Target, the bacterial transcription termination/antitermination protein NusG: MTEKGGTDGQSATMEKNWFVVHTYSGYENKVRTNLEKRVDTMGMQDKIFRVVVPEEEEIDYKDGKKRAVMRKTFPGYVLVEMIMTDDSWYVVRNTPGVTGFIGSSGGGAKPTPLMPEEVDFILRQMGMKEGKVEMDVAEGDLVEVLEGPFANFQGRIEEVDAAKGKVKVAVEMFGRETKMELDFVQIRKI

Starting binder, a 66-residue minibinder: PSIREAYRRLKHAALELFFPLVDARQVAEQSGDEELLRLVKSMKREMIREFEKAKRVFLRRIREQQ

This is the structural model for those sequences.
Amino acid sequence: MTEKGGTDGQSATMEKNWFVVHTYSGYENKVRTNLEKRVDTMGMQDKIFRVVVPEEEEIDYKDGKKRAVMRKTFPGYVLVEMIMTDDSWYVVRNTPGVTGFIGSSGGGAKPTPLMPEEVDFILRQMGMKEGKVEMDVAEGDLVEVLEGPFANFQGRIEEVDAAKGKVKVAVEMFGRETKMELDFVQIRKI
Amino acid sequence: PSIREAYRRLKHAALELFFPLVDARQVAEQSGDEELLRLVKSMKREMIREFEKAKRVFLRRIREQQ
């Protein structure tokens, strides 16, 4: 009997995803440096793409003076964009300073990828992602414009560009339709 | 505390809650408990939504003080 369900169903697991790696507090930069070095020495450049220590620039007032400082937004954590395989997992897990992956249930197993909304939340808090918006609107939906010179007018969505977070809306004004491109955050579904 | 400091504390607390919620979702999935899974997913989504709303207001207030 032909067993066709073996490895054929795993092709989708070769997708690039974000993962959260726990580190000893204060070791985030060391982990990034060590991991980047191991990517080179172990030939993981096509599996491990970005290693990010979450930081945000804050304006700090000290002695009445304004200055910019970098503060870690997720102390004890590092984000890794990678394709999860046995080899890439092993490289990250064994990087000095890494204590494990979030989502591995503490057993040292490979983690389940984060859900898209979980990744979006984390990246937005890091200042890395403002772009892709979860769109709850579709073509034909009635919307209200929230901001700009046409605020409070109503229109109908003609096109949605989820990749750019833009919509094309036909707004009715004084018996005429005016077509305009708006950001998703500038509209509200009625 | 200042409004900036209050926001920073709120953000820290939200992040500290977020990872246990992710872990709880995964445990609920592995257990096959559909009711628990729905509740944890709902809690996670509510936390994200409410934090993002608060963040928008805090950031506006911080800008107004500058």
């Amino acid at each position: 009997m032909t067993e066709k369900g073996g490895t054929d169903g795993q092709s989708a697991t070769m997708e690039k995803n974000w993962f959260v790696v726990h580190t000893y507090s204060g070791y985030e930069n060391k982990v990034r440096t060590n991991l980047e070095k191991r990517v080179d020495t172990m030939g993981m450049q096509d599996k491990i793409f970005r290693v990010v220590v979450p930081e945000e620039e804050e304006i700090d007032y000290k002695d009445g003076k304004k200055r910019a400082v970098m503060r870690k937004t997720f102390p004890g954590y590092v984000l890794v964009e990678m394709i999860m395989t046995d080899d890439s997992w092993y490289v990250v897990r064994n990087t000095p300073g890494v204590t494990g992956f979030i989502g591995s249930s503490g057993g040292g197993a490979k983690p389940t990828p984060l859900m898209p909304e979980e990744v979006d939340f984390i990246l937005r808090q890091m200042g890395m992602k403002e772009g892709k918006v979860e769109m709850d609107v579709a073509e034909g939906d009635l919307v209200e414009v929230l901001e700009g010179p046409f605020a409070n007018f109503q229109g109908r969505i003609e096109e949605v560009d989820a990749a750019k977070g833009k919509v094309k809306v036909a707004v009715e004004m004084f018996g005429r339709e005016t077509k305009m491109e708006l950001d998703f955050v500038q509209i509200r579904k009625i | 505390p200042s409004i900036r400091e209050a926001y920073r504390r709120l953000k820290h607390a939200a992040l500290e809650l977020f990872f246990p919620l992710v872990d709880a979702r995964q445990v609920a999935e592995q257990s096959g408990d559909e009711e628990l899974l729905r509740l944890v997913k709902s809690m996670k989504r509510e936390m994200i939504r409410e934090f993002e709303k608060a963040k928008r207001v805090f950031l506006r207030r911080i800008r107004e003080q500058q």

The site on NusG includes a helix bearing E117, E118, F121, I122, R124 and Q125. Beside it lie the target's hydrophobic V20, F74 and Y77, and loop residues from I102 to M115. The binder faces this surface with two helices.

The structures and outcomes here are computed rather than measured, so read every effect on binding as a prediction. Mutations are always in the binder, and each candidate is compared with the parent sequence, the best design up to that point.

Q: On the binder's first helix, R4 grazes target I59, F18 rests against target E118, F121 and I122, and R25 touches target M115 and forms a salt bridge with E118. What is the net effect on binding of R4K/F18D/R25L?

A: A large predicted loss. The candidate cannot be placed on the target with confidence. Aspartate at 18 would bring a negative charge against hydrophobic residues and the acidic target E118, while leucine at 25 cannot form the salt bridge. Either could be responsible.

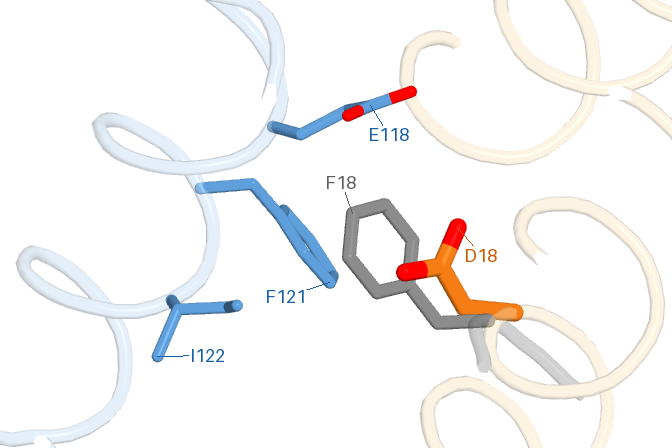
F18D, with the candidate overlaid on the parent's pose, showing the old side chain in gray, the new in orange, and target E118, F121 and I122 in blue. Dashes in these pictures mark polar contacts in a single prediction; the text goes by what most predictions agree on, which may be fewer bonds.

Q: Binder F19, on the first helix, sits among target V20, F74, Y77 and I122. If I introduce F19L, does binding go down?

A: No, it is predicted to hold steady, and the parent sequence stays. Leucine loses target I122 but still meets V20, F74 and Y77, suggesting that this patch needs a hydrophobic side chain more than an aromatic ring.

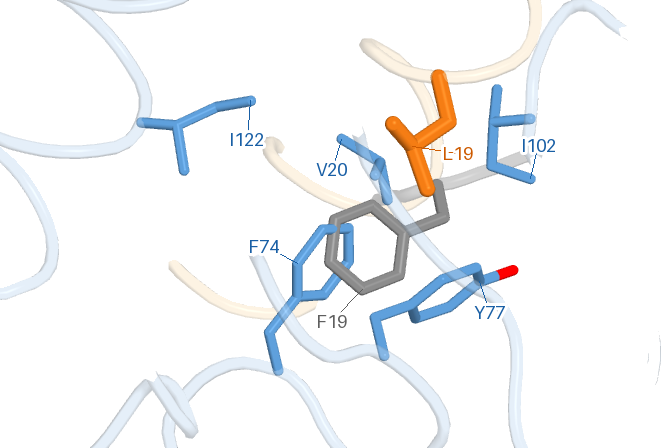
F19L with target V20, F74, Y77, I102 and I122.

Q: Consider R4N, which replaces an arginine that only brushes target I59. Does it raise, lower, or preserve binding?

A: It preserves predicted binding and is not carried forward. Asparagine has no lasting target contact, so position 4 appears peripheral. Binder R8, H12 and E16 pick up contacts with target R71, F74 and Y77, respectively, without net benefit.

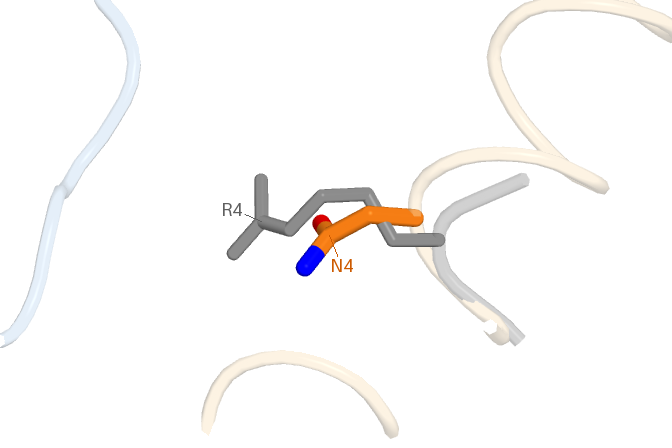
R4N, with the parent overlaid on the new pose and no target residue near enough to draw.

Q: Binder R4 lies at the edge of target I59, F18 against target E118, F121 and I122, and R25 against target M115 and E118. Is binding lower or higher after R4H/F18W/R25L?

A: Much lower, by prediction, and no reliable bound arrangement emerges. Tryptophan may be too bulky to fit against the target helix. However, this candidate shares R25L with the first, so losing that salt bridge could contribute to both results.

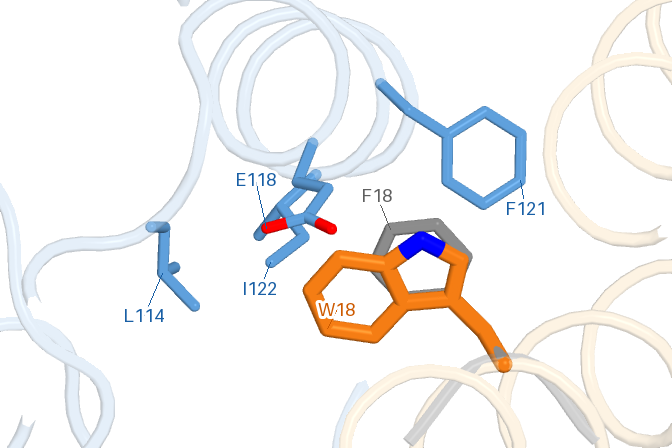
F18W, with the candidate overlaid on the parent's pose, beside target L114, E118, F121 and I122.

Q: Binder F18 contacts target E118, F121 and I122, while Q26 hydrogen-bonds to target T112 and the G103 backbone. On the binder's second helix, I48 leans on target F121. How would F18L/Q26H/I48M change the interaction?

A: It is predicted to strengthen it, and this candidate becomes the parent sequence. L18 keeps target E118 and I122, H26 retains the hydrogen bonds and adds packing against target T112, and M48 reaches target E118 as well as F121. Binder L15 and F19 gain contact with target I122 and I102, respectively, while binder V22 and M47 lose target E118 and F121. The flat histidine ring may suit the loop, and leucine and flexible methionine may fit the helix better, but no single mutation can be credited.

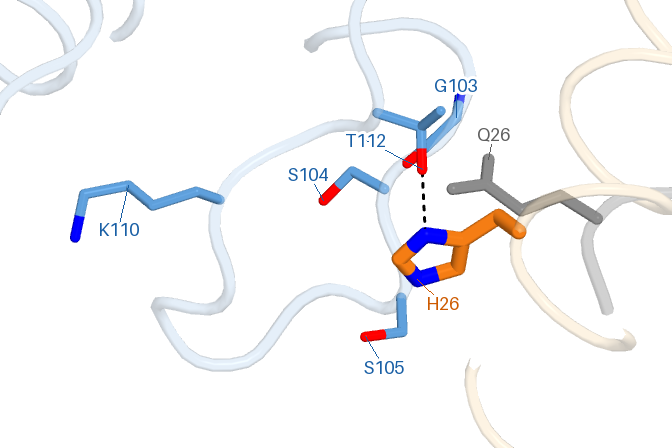
Q26H with target G103, S104, S105, K110 and T112.

Q: Binder L18 now nestles against target E118 and I122. What is the net effect on binding when the parent sequence is altered to give L18K?

A: A large predicted loss, with no dependable model of the complex. Although lysine might seem a partner for target E118, the likely obstacle is the cost of burying its charge in a largely hydrophobic contact.

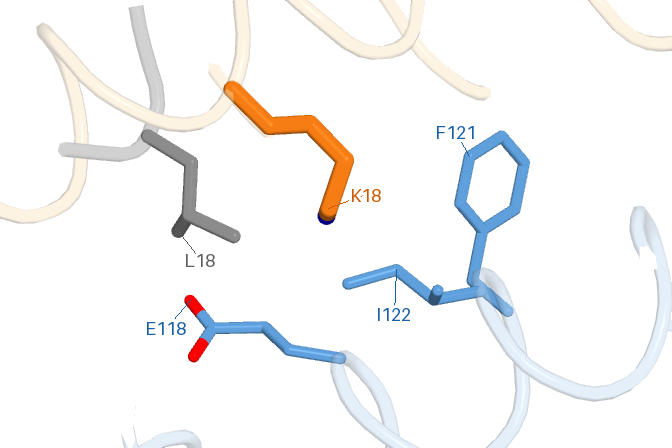
L18K with target E118, F121 and I122.

Q: Along the binder's first helix, H12 touches target F74, L18 touches target E118 and I122, and V22 touches target I102. If I introduce H12Y/L18T/V22Q, does binding go down?

A: Yes, predicted binding drops. Y12 contacts target F74 and P75 and hydrogen-bonds to the P75 backbone. T18 meets only target F121, and Q22 trades its packing for hydrogen bonds to the backbone of target T112 and P113. The new bonds probably fail to repay the hydrophobic contact lost at 18 and 22, though the individual effects are unresolved.

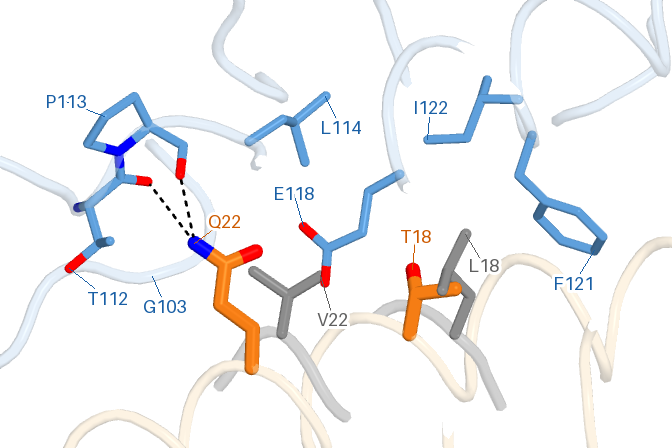
V22Q and L18T with target G103, T112, P113, L114, E118, F121 and I122.

Q: Consider E16V, at a first-helix position that just skims target F74. Does it raise, lower, or preserve binding?

A: It preserves modelled binding, and the parent sequence keeps E16. Valine makes no persistent target contact, so it probably sits too far from the aromatic patch for its hydrophobicity to help.

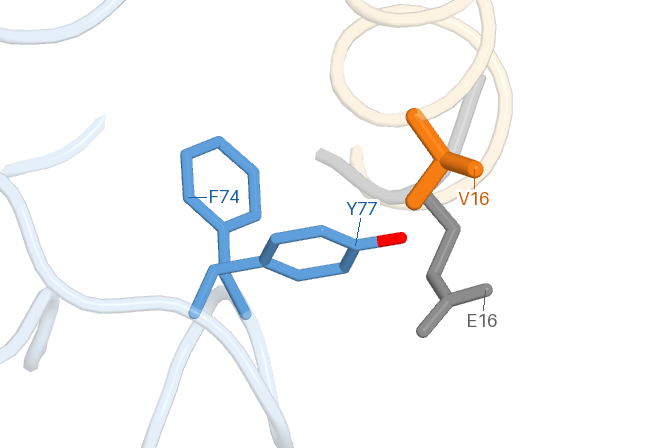
E16V with target F74 and Y77.

Q: Binder E50, on the second helix, has no stable contact with the target. Is binding lower or higher after E50D?

A: Neither; the prediction is essentially the same, and E50 stays. Aspartate also finds no partner, and shortening an acidic side chain outside the interface presumably matters little.

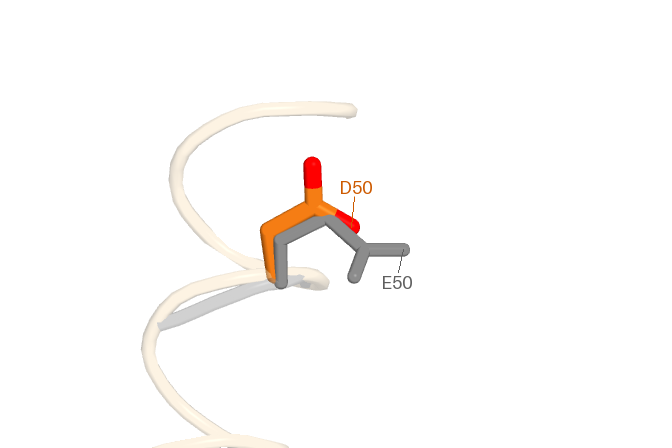
E50D, with the parent overlaid on the new pose and no target residue within drawing range.

Q: Binder H12 lies against the ring of target F74. How would H12E change the interaction?

A: It likely wouldn't change it, and the mutation is not kept. Glutamate only grazes target T73, F74 and P75, and binder R56 loses a contact with target V185. Neither that contact nor the histidine's packing seems to contribute much.

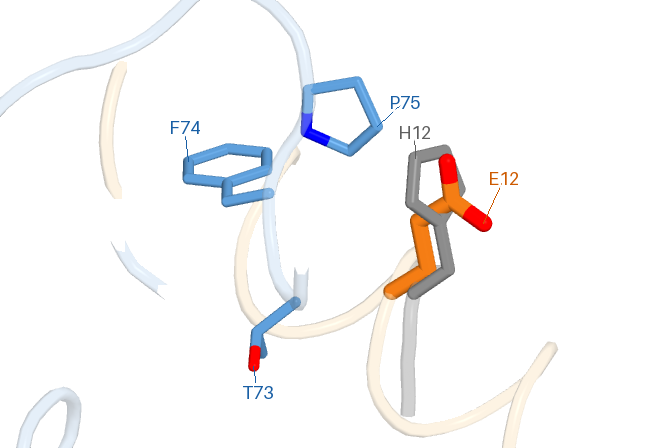
H12E with target T73, F74 and P75.

Q: E50R reverses the charge of a second-helix residue that has no regular target partner. What is the net effect on binding?

A: No net effect is predicted, so the parent sequence stands. Arginine does not engage the target either, and binder R56 again leaves target V185. Together with E50D, this suggests that position 50 tolerates changes in both length and charge.

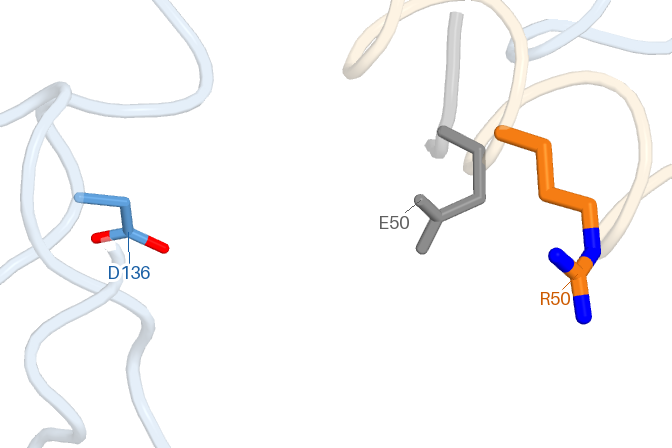
E50R with target D136.

Q: Binder K11, on the first helix, forms a salt bridge with target E56. If I introduce K11Q, does binding go down?

A: No, computed binding holds steady, and K11 remains. Glutamine hydrogen-bonds to target R71 and rests against Q125, while binder Q66 gains a hydrogen bond to target Y61. These contacts may offset the lost salt bridge, or the bridge may be worth little to begin with.

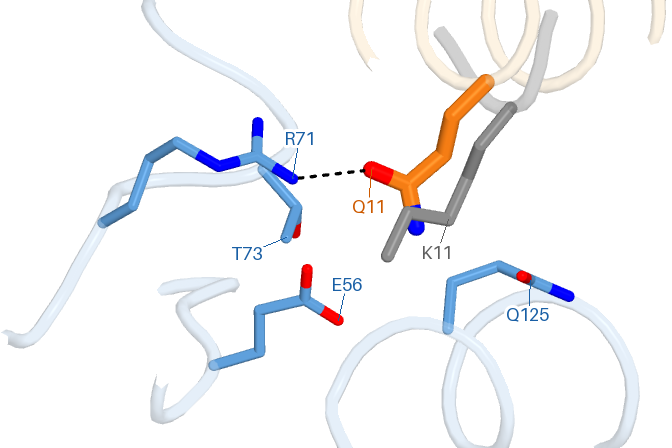
K11Q with target E56, R71, T73 and Q125.

Q: Consider K44A. This second-helix lysine lies against target E117 and E118 and forms salt bridges with both. Does the mutation raise, lower, or preserve binding?

A: It raises predicted binding greatly, and this candidate becomes the parent sequence. Alanine itself scarcely reaches target M115 and E118. Elsewhere, binder L18 gains contact with target F121, H26 hydrogen-bonds to target S105, and E29 to target T112, while R56 loses target V185. A small side chain plausibly lets the binder settle more closely against the helix and loop. Salt bridges require charged groups to shed water, so they need not compensate for crowding.

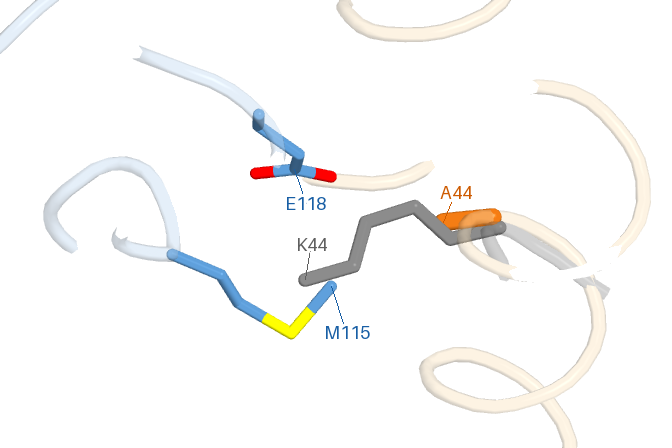
K44A, with the parent overlaid on the new pose, beside target M115 and E118.

Q: Binder V22 contacts target I102 and T112, and E29 hydrogen-bonds to target T112. On the second helix, binder E52 touches target F121, forms a salt bridge with R124 and hydrogen-bonds to Q125. Is binding lower or higher after V22Q/E29S/E52Q?

A: Far lower, as modelled. Q22 contacts target I102 and G103 and bonds to the T112 backbone, but S29 has no lasting partner and Q52 keeps only target F121. Binder H26 also loses its bond to the target S105 backbone. Lost polar contacts and a polar group in a hydrophobic spot could both contribute. V22Q has now appeared in two weakened candidates, but never alone.

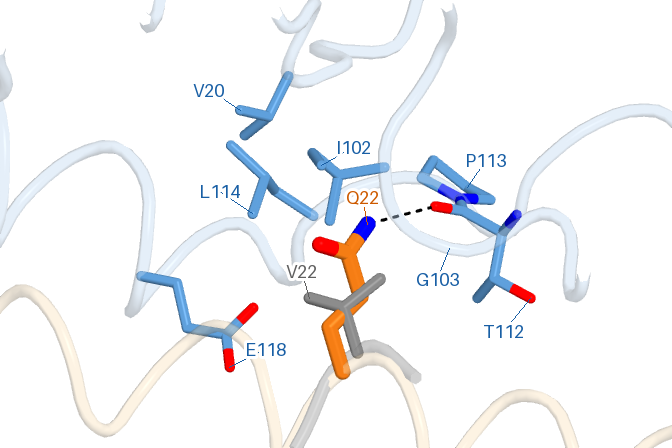
V22Q with target V20, I102, G103, T112, P113, L114 and E118.

Q: Binder R56, on the second helix, has no sustained target contact in the current parent sequence. How would R56A change the interaction?

A: It is not expected to change it, and R56 is retained. Alanine also stays clear of the target, consistent with the earlier contact to target V185 being incidental.

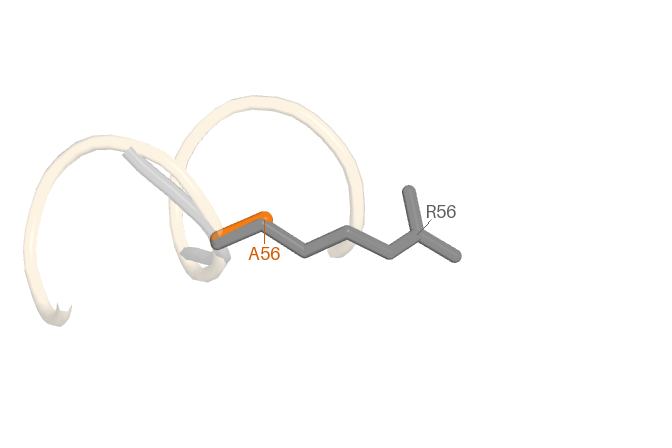
R56A, with the parent overlaid on the new pose and no target residue close enough to show.

Q: Binder A44 makes only glancing contact with target M115 and E118. What is the net effect on binding of A44M?

A: A large predicted loss, so alanine stays. Methionine presses against target E118, while binder L18 loses that residue and V22 exchanges target T112 for L114. New contacts from binder F19 to target I122 and from K55 to the target R124 backbone do not compensate. Since both charged lysine and neutral methionine fare much worse than alanine, size is the likely issue.

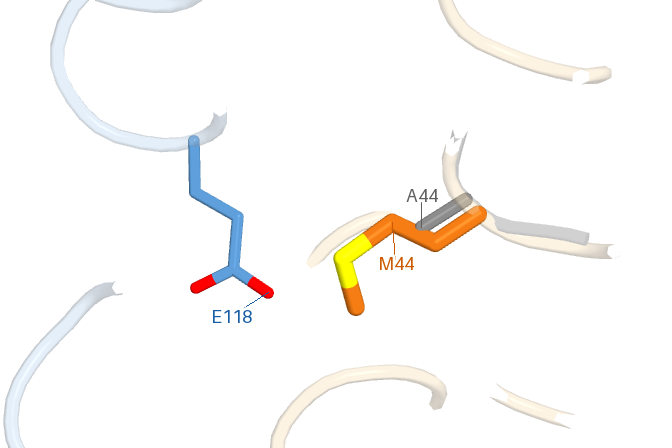
A44M, with the parent overlaid on the new pose, beside target E118.

The best design of the series carries F18L/Q26H/K44A/I48M and is predicted to bind far better than the start: PSIREAYRRLKHAALELLFPLVDARHVAEQSGDEELLRLVKSMAREMMREFEKAKRVFLRRIREQQ

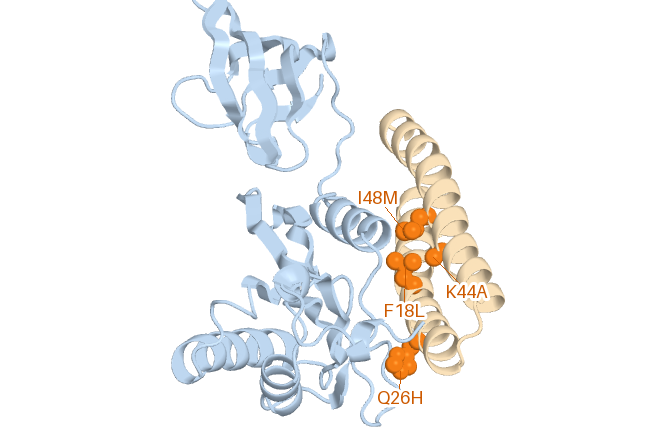
The final complex, with the target in pale blue, the binder in pale orange, and side chains that differ from the start as orange spheres.

Against NusG, the predictions favor a hydrophobic stripe on the binder's first helix. L15 and L18 cover target F121 and I122, F19 meets target V20, F74, Y77 and I102, and V22 meets target I102 and T112. Leucine serves about equally well at 19. On the second helix, M48 and F51 add packing against target F121, and position 44 does best with a small side chain, alanine.

Polar contacts surround this core in the best model. Binder R25 and R45 pair with target E118 and E117, respectively, and E52 with target R124. Binder D23, H26 and E29 hydrogen-bond to the target loop around G103, S105 and T112, although none of these polar residues is tested alone. Binder positions 4, 11, 12, 16, 50 and 56 tolerate the single mutations tried.

The predictions argue most clearly against lysine at 18 and long side chains at 44. With less certainty, because the mutations come in groups, they also disfavor acidic, polar or very bulky residues at 18, glutamine at 22, and removing the polar contacts at 25, 29 and 52.